The target is an antitoxin Xre/MbcA/ParS-like toxin-binding domain-containing protein from Marinobacter, possibly just one domain of it: MSQAKRWVTGVTDVNEEEVVAELREQVYREVVALWEGDKANADRWLSSPIRALGDRTPISMMETKPELQKIRSLIDKWQRGAVS

The starting binder is a nanobody of 126 residues: QVQLQESGGGLVQAGGSLRLSCAASERTLSSYAIGWFRQGPGKEREFAAAISSNLGFTYYADSVKGRFTISRDNDKNTVYLQMNSLKPDDTAVYYCAAVEWLPRGLRFLPESFDYWGQGTQVTVSS

Structure prediction before any mutation:
Amino acid sequence: MSQAKRWVTGVTDVNEEEVVAELREQVYREVVALWEGDKANADRWLSSPIRALGDRTPISMMETKPELQKIRSLIDKWQRGAVS
Amino acid sequence: QVQLQESGGGLVQAGGSLRLSCAASERTLSSYAIGWFRQGPGKEREFAAAISSNLGFTYYADSVKGRFTISRDNDKNTVYLQMNSLKPDDTAVYYCAAVEWLPRGLRFLPESFDYWGQGTQVTVSS
């Protein structure tokens, strides 16, 4: 098989934009689950300034991976406290 | 049951613009993610654009990114697809579709959407 006559480009990895988009939708599902499936209340929380997030709205923090992970960490802390 | 109706299709010259509308019978379209799909002559139905439910985040197929813009007007219970810089390859029947949750992995396949409109024809002449 002659390599000199053909150039095969390897498969590129999923780009960062797609990874962030997938994480964003996953975090949204987790927020809604925290509100027991109540999208209206989940959305209200997402649109409200949150002291634990420096008075930013969670929705304004859903553009990058570090921001999304911070929201997820906050949810995890609440769920651990709610179990007690 | 969500009933969807597309409008705004027509004949346009290459380089032109059209705005499609997707209106719903239910007042709570904001609870659904909305996708636009298209089916060209002899082709499979393919994803063009989607908008999440209340978050308002948008997703585009590579073939339309930068030319198409999806938007939502919750007061009018309507989603729009603004199509600019149209090419003959954009000729298709355009369908809007609704689903409660965007598919995991964001693989926008027709079977991932639950409710469909009847379609509106867009024809782009060279």

The site is a mostly helical surface where the target's charged R24, E25, R29, K39 and D43 lie among Y28, V32, I59 and M62. The nanobody meets it with S31 in CDR1, N54, L55, F57 and Y59 in CDR2, and E100, W101, L102, R104 and L106 in CDR3. Numbering is sequential along each chain, with no antibody scheme applied.

All structures and outcomes here are computed, and none has been measured in a laboratory. Each variant is made from, and compared with, the best design so far, called the reference.

What does S31Q do in CDR1?

Predicted binding is unchanged, and S31 stays. Serine and glutamine both hydrogen bond to the target's K39 through the backbone, which probably makes the side chain unimportant. Elsewhere, binder L106 gains contact with target W7, and binder K65 nears the similarly charged target R6.

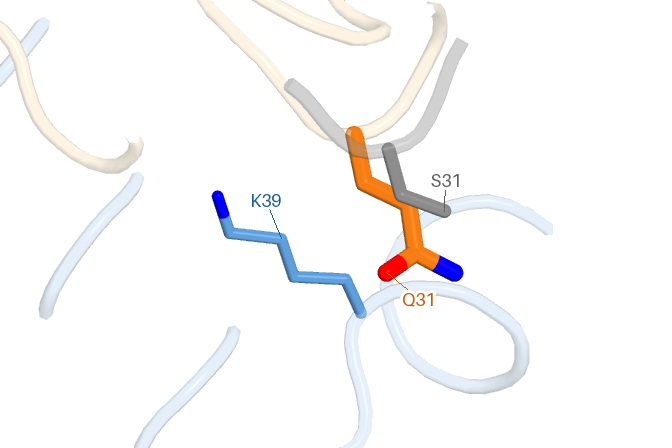
S31Q is shown beside target K39, with the old side chain in gray, the new one in orange and the target's residues in blue. Throughout, dashed lines are the polar contacts of just the one model drawn; the text follows the consensus of the predictions, so the two can differ.

How do F57W and Y59P fare together in CDR2?

This variant is expected to be a much weaker binder. In the reference, F57 rests against target R24 and M62, while Y59 touches A21 and E25 and hydrogen bonds to the latter. The variant cannot be placed reliably. Proline removes the hydroxyl and constrains the backbone, but the pair does not reveal which substitution is responsible.

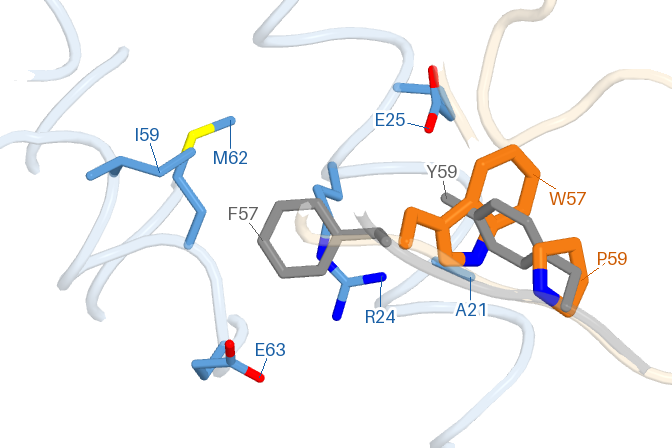
F57W and Y59P are laid onto the earlier design's pose, near target A21, R24, E25, I59 and M62.

What follows from S53E with F57L, also in CDR2?

Predicted binding is greatly reduced, and no dependable pose emerges. S53 only grazes target Y28 and K39, so a larger, charged glutamate may be hard to accommodate. Leucine also takes away the ring that meets R24 and M62. Either could account for the loss.

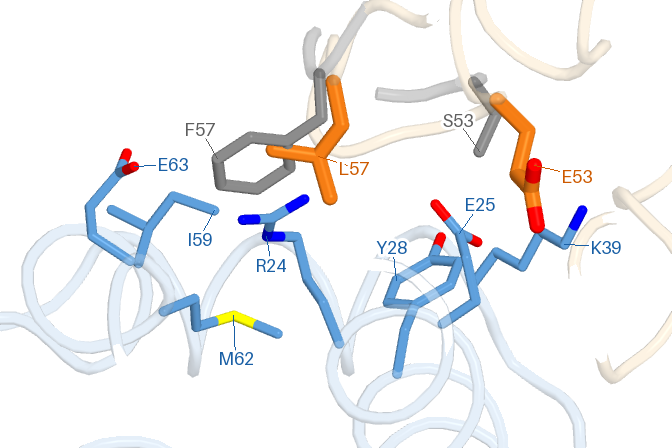
S53E and F57L are laid onto the earlier design's pose, near target R24, E25, Y28, K39, I59 and M62.

What happens when CDR3 receives W101F and L102I?

Predicted binding is improved, and this variant becomes the reference. F101 lies against the same target residues as the tryptophan: Y28, R29, V32 and K39. I102, like the leucine, contacts E25 and makes a backbone hydrogen bond to R29. Meanwhile F57 loses target M62, and Y59 and L106 lose A21. The contacts do not explain the gain, and neither substitution can be credited alone.

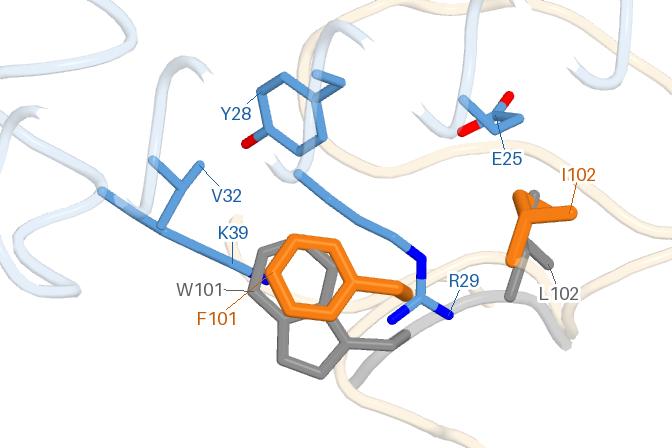
W101F and L102I are shown with target E25, Y28, R29, V32 and K39.

What is the effect of F57W by itself?

The variant is expected to be a stronger binder, so W57 is carried forward. Phenylalanine in the reference contacts only target R24, whereas tryptophan spans R24, E25, Y28, I59 and M62. The pose shifts, and binder L55 gives up M62. The broader ring probably covers this patch better, including the nonpolar stems of the charged residues. This casts suspicion on proline in the earlier pairing, although CDR3 has since changed.

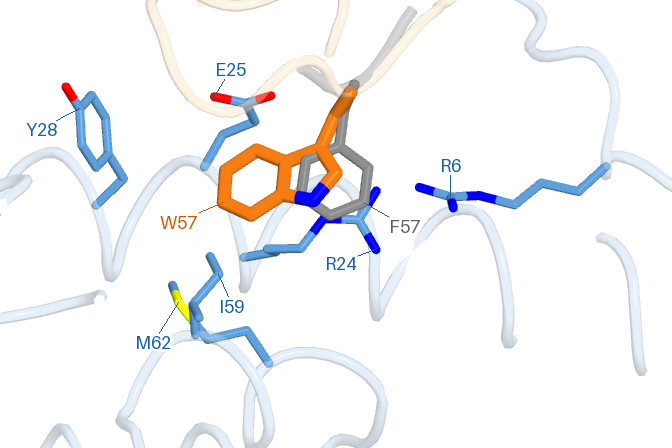
F57W is shown with target R24, E25, Y28, I59 and M62.

How does the design respond to L55F in CDR2?

Predicted binding is improved, and F55 joins the reference. Leucine touches target Y28 and I59; phenylalanine keeps both and adds D43 and L46. Y28, L46 and I59 offer a largely hydrophobic surface, and the ring appears to bury more of it.

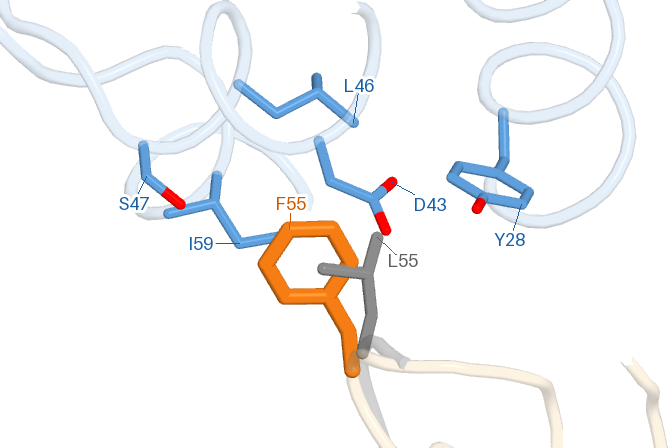
L55F is shown with target Y28, D43, L46, S47 and I59.

Does G105N in CDR3 make a difference?

The variant is expected to bind about as well as the reference, which keeps its glycine. Both residues merely brush target E22. The position seems to lie at the rim, where an amide fits without finding a useful partner.

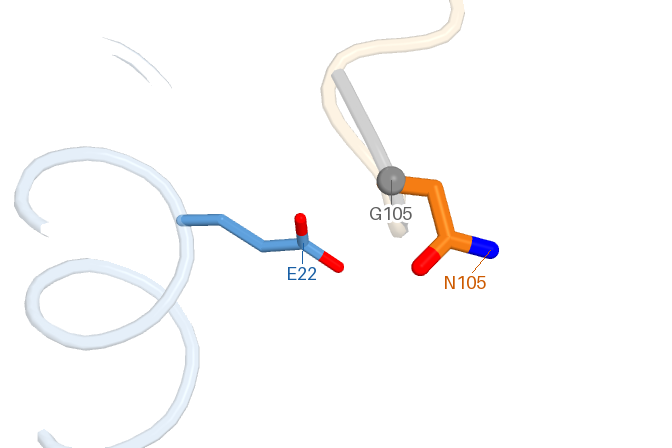
G105N is shown beside target E22.

What comes of pairing N54L in CDR2 with L106R in CDR3?

A much weaker binder is expected. In the reference, N54 sits against target D43 and hydrogen bonds to it, which a leucine side chain cannot do. L106 lies along E18 and E22. The variant has no trustworthy pose, so the loss cannot be divided between the two loops.

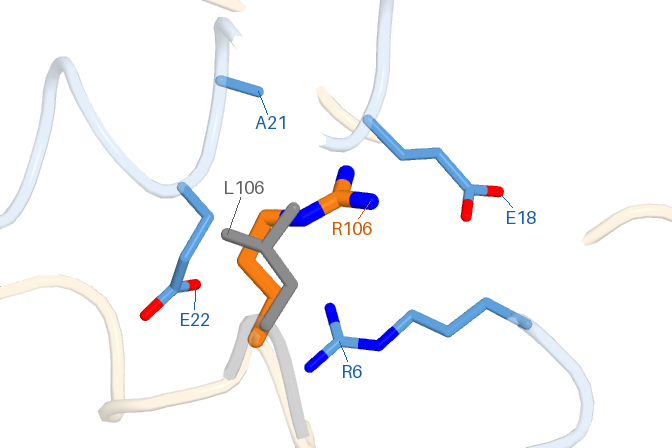
L106R is shown near target R6, E18, A21 and E22.

How does S52K in CDR2 turn out?

Predicted binding is sharply reduced. Serine hardly reaches target E25, while lysine forms a salt bridge with it and leans against Y28. Binder Y59 also gains a hydrogen bond to target R24. However, binder S53 loses a hydrogen bond to Y28, and W57 loses contact with that ring. The long lysine probably displaces its neighbours, costing more than the salt bridge returns.

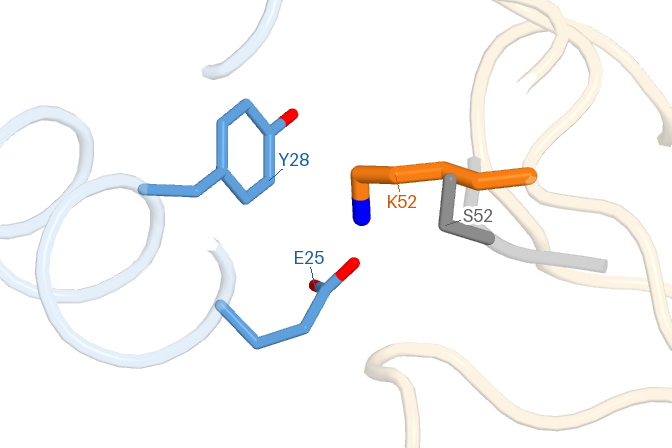
S52K is shown with target E25 and Y28.

What do P103D and R104D do to the CDR3 interface?

Predicted binding is reduced. R104 rests against target R29 despite their shared positive charge. D104 removes that repulsion but only skims E22, Q26 and R29, and position 103 stays in faint contact with R29. Binder S52 gains a hydrogen bond to E25, and L106 regains A21. Lost arginine packing, a looser loop without proline, or added negative charge near the target's glutamates could each explain the decline.

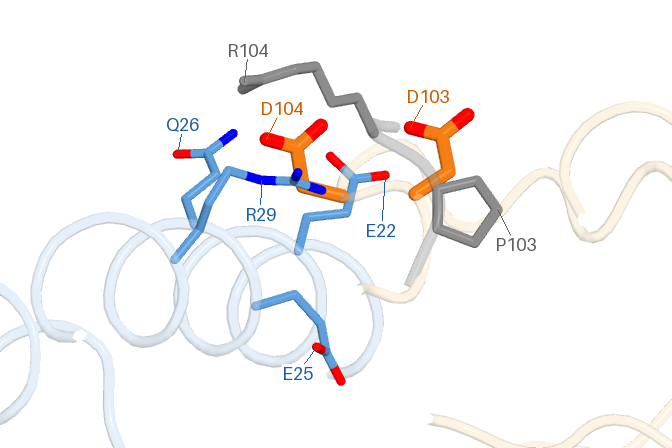
P103D and R104D are shown with target E22, E25, Q26 and R29.

What is the result of I102Y with R104Y?

This variant is expected to be a far weaker binder, and its position on the target is uncertain. In the reference, I102 lies against target E25 with its backbone bonded to R29, and R104 also meets R29. Two bulky rings may crowd this stretch of helix, though neither is tested separately.

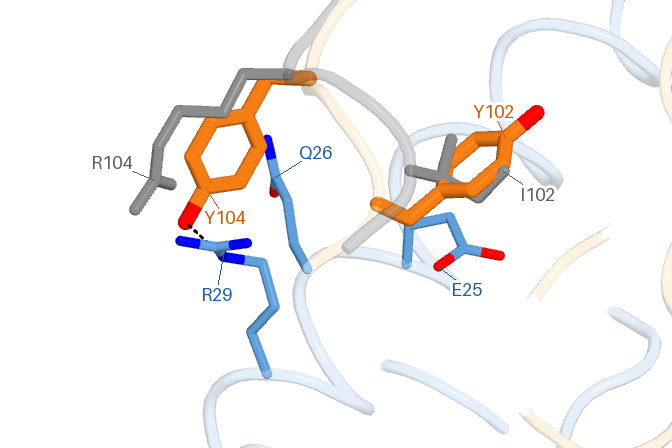
I102Y and R104Y are shown with target E25, Q26 and R29.

What does W57F do in the current reference?

Predicted binding is greatly reduced. The pose shifts, and phenylalanine holds only target R24 and I59, losing E25, Y28 and M62. This agrees with the earlier gain from tryptophan and suggests that the larger ring is still needed with F55 nearby.

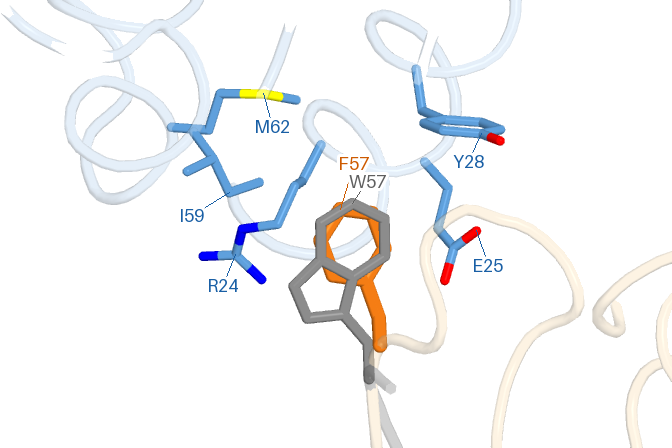
W57F is shown with target R24, E25, Y28, I59 and M62.

What about Y59F in CDR2?

The variant is expected to be a weaker binder. Phenylalanine still lies against target E25, but the hydrogen bond to it is gone. Since the two side chains differ only by a hydroxyl, that bond is the likely contribution of the tyrosine.

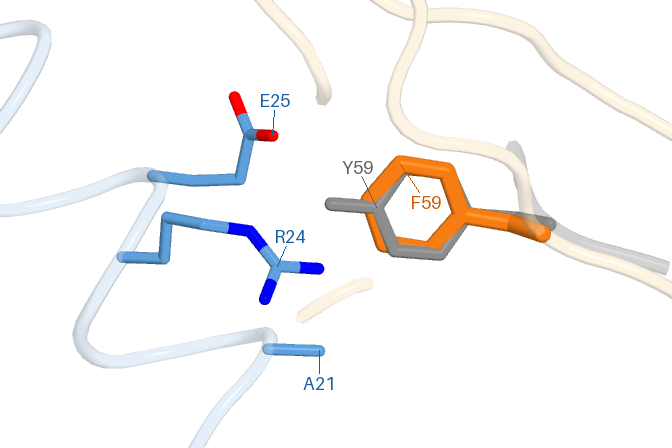
Y59F is shown with target A21, R24 and E25.

How does L106R fare alone?

Predicted binding is reduced by a wide margin. Leucine lies along target E18 and E22, but arginine makes no lasting contact with the target, and binder W57 also loses E25. Despite the nearby acids, this position appears to suit nonpolar packing against their stems. L106R could thus explain the earlier loss with N54L, leaving the effect of N54L unknown.

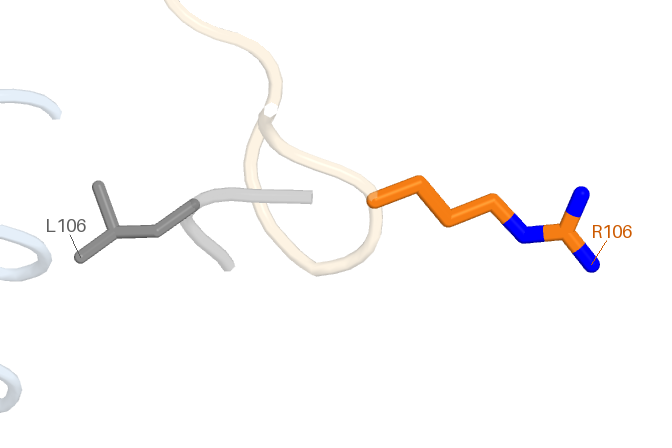
L106R is shown with the old binder laid onto the new pose, and no target residue is close enough to be drawn.

What happens with I102L and R104K in CDR3?

A much weaker binder is expected. L102 only grazes target E25 and R29, without the backbone hydrogen bond, and K104 scarcely meets R29. Binder L106 picks up A21. Leucine makes that backbone bond in the starting design, so the loss may reflect the lysine or the changed surroundings. Keeping hydrophobicity and charge is evidently not enough to keep the modelled fit.

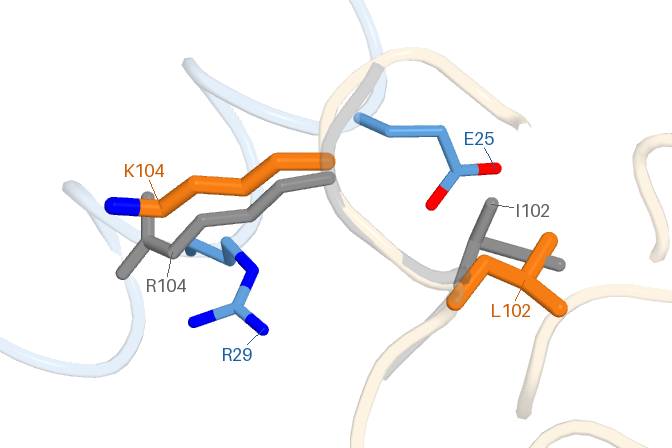
I102L and R104K are shown with target E25 and R29.

How does F101T affect the design?

Predicted binding is greatly reduced. Phenylalanine fits among target Y28, R29, V32 and K39, while threonine makes only glancing contact with R29 and K39. Both aromatic residues tried here reach all four, so the small, polar side chain probably leaves this space unfilled.

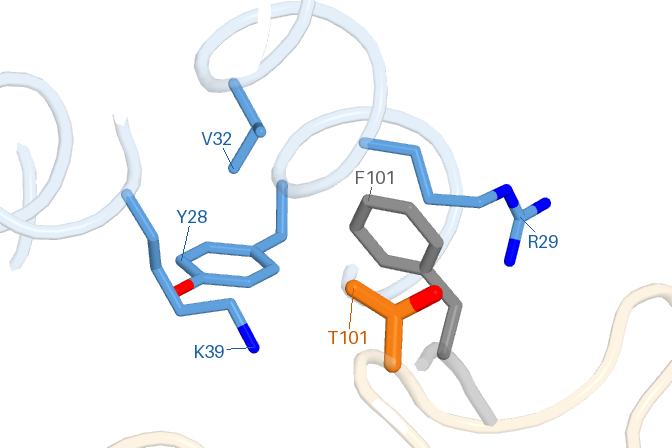
F101T is shown with target Y28, R29, V32 and K39.

What is the outcome of W57E?

The variant is expected to be a far weaker binder and has no reliable pose. Glutamate could in principle pair with target R24. However, it cannot replace a broad ring against Y28, I59 and M62, and it would bring negative charge close to E25.

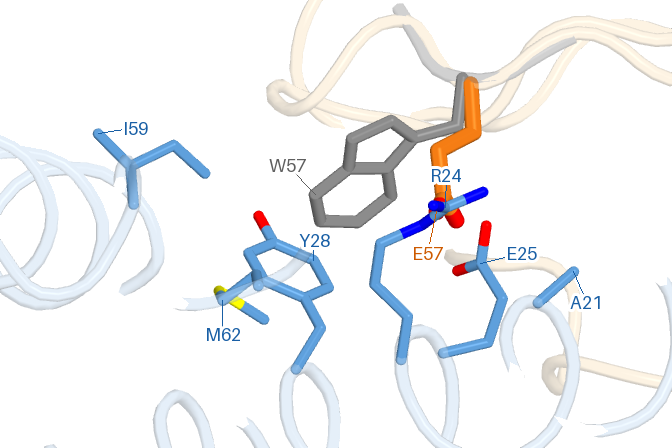
W57E is laid onto the earlier design's pose, near target A21, R24, E25, Y28, I59 and M62.

What does I102T change?

Predicted binding is steeply reduced. Threonine keeps the backbone hydrogen bond to target R29 but loses the contact with E25. The pose shifts, and binder S53 loses its bond to Y28. Both side chains branch near the backbone, so the greater nonpolar bulk of isoleucine is probably what counts.

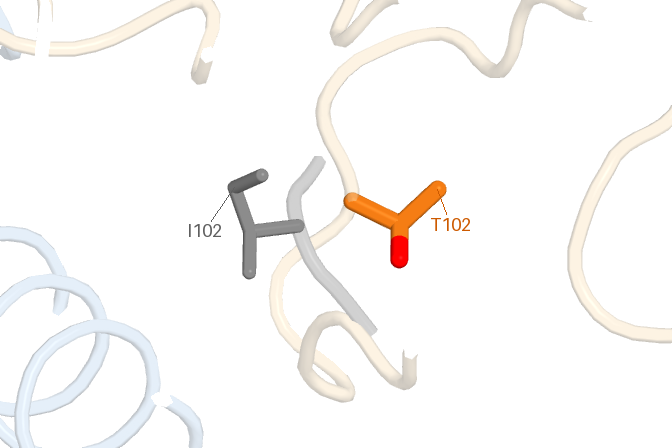
I102T is shown with the old binder laid onto the new pose, and no target residue is close enough to be drawn.

How does S31T in CDR1 compare?

Predicted binding is unchanged, and serine stays. Threonine keeps the backbone hydrogen bond to target K39, as glutamine does, again suggesting that this side chain matters little.

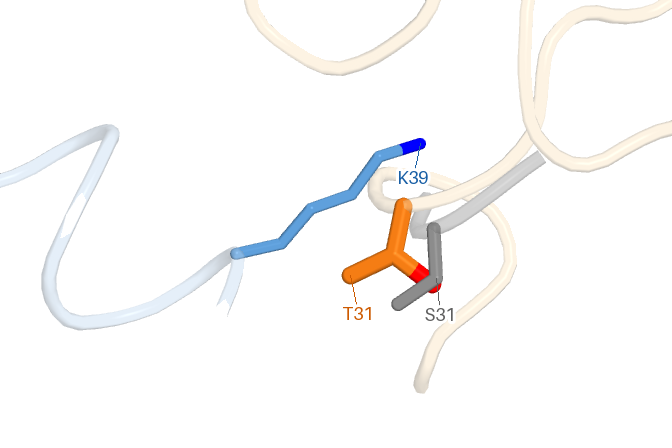
S31T is shown beside target K39.

The best design overall carries L55F, F57W, W101F and L102I. It has a confidently modelled interface and is expected to be a much stronger binder than the start. Its sequence is: QVQLQESGGGLVQAGGSLRLSCAASERTLSSYAIGWFRQGPGKEREFAAAISSNFGWTYYADSVKGRFTISRDNDKNTVYLQMNSLKPDDTAVYYCAAVEFIPRGLRFLPESFDYWGQGTQVTVSS

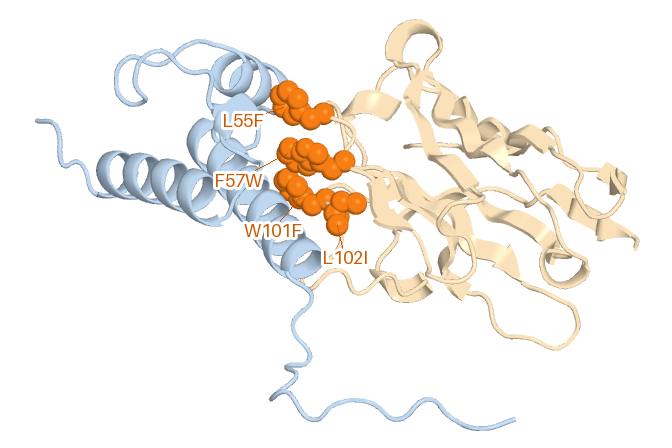
The whole final complex is shown with the target in pale blue, the binder in pale orange and the side chains that differ from the start as orange spheres.

The predictions favor three binder aromatics gathered around the target's Y28. F55 extends to D43, L46 and I59, W57 covers R24, E25, I59 and M62, and F101 meets R29, V32 and K39. Nonpolar side chains are also favored against the target's glutamates, with I102 at E25 and L106 at E18 and E22.

Among the polar contacts, the Y59 hydroxyl bond to target E25 has the most direct support. The model also keeps bonds from binder S53 to Y28 and N54 to D43, backbone bonds from S31 and E100 to K39 and from I102 to R29, and R104 resting against R29. Binder positions 31 and 105 tolerate the polar substitutions tried.

The predictions argue against shrinking the side chains at 57, 101 or 102, removing the hydroxyl at 59, or adding a charge simply because the opposite one is near, as with S52K, W57E and L106R. On this charged surface, they favor close nonpolar packing supported by well-placed hydrogen bonds.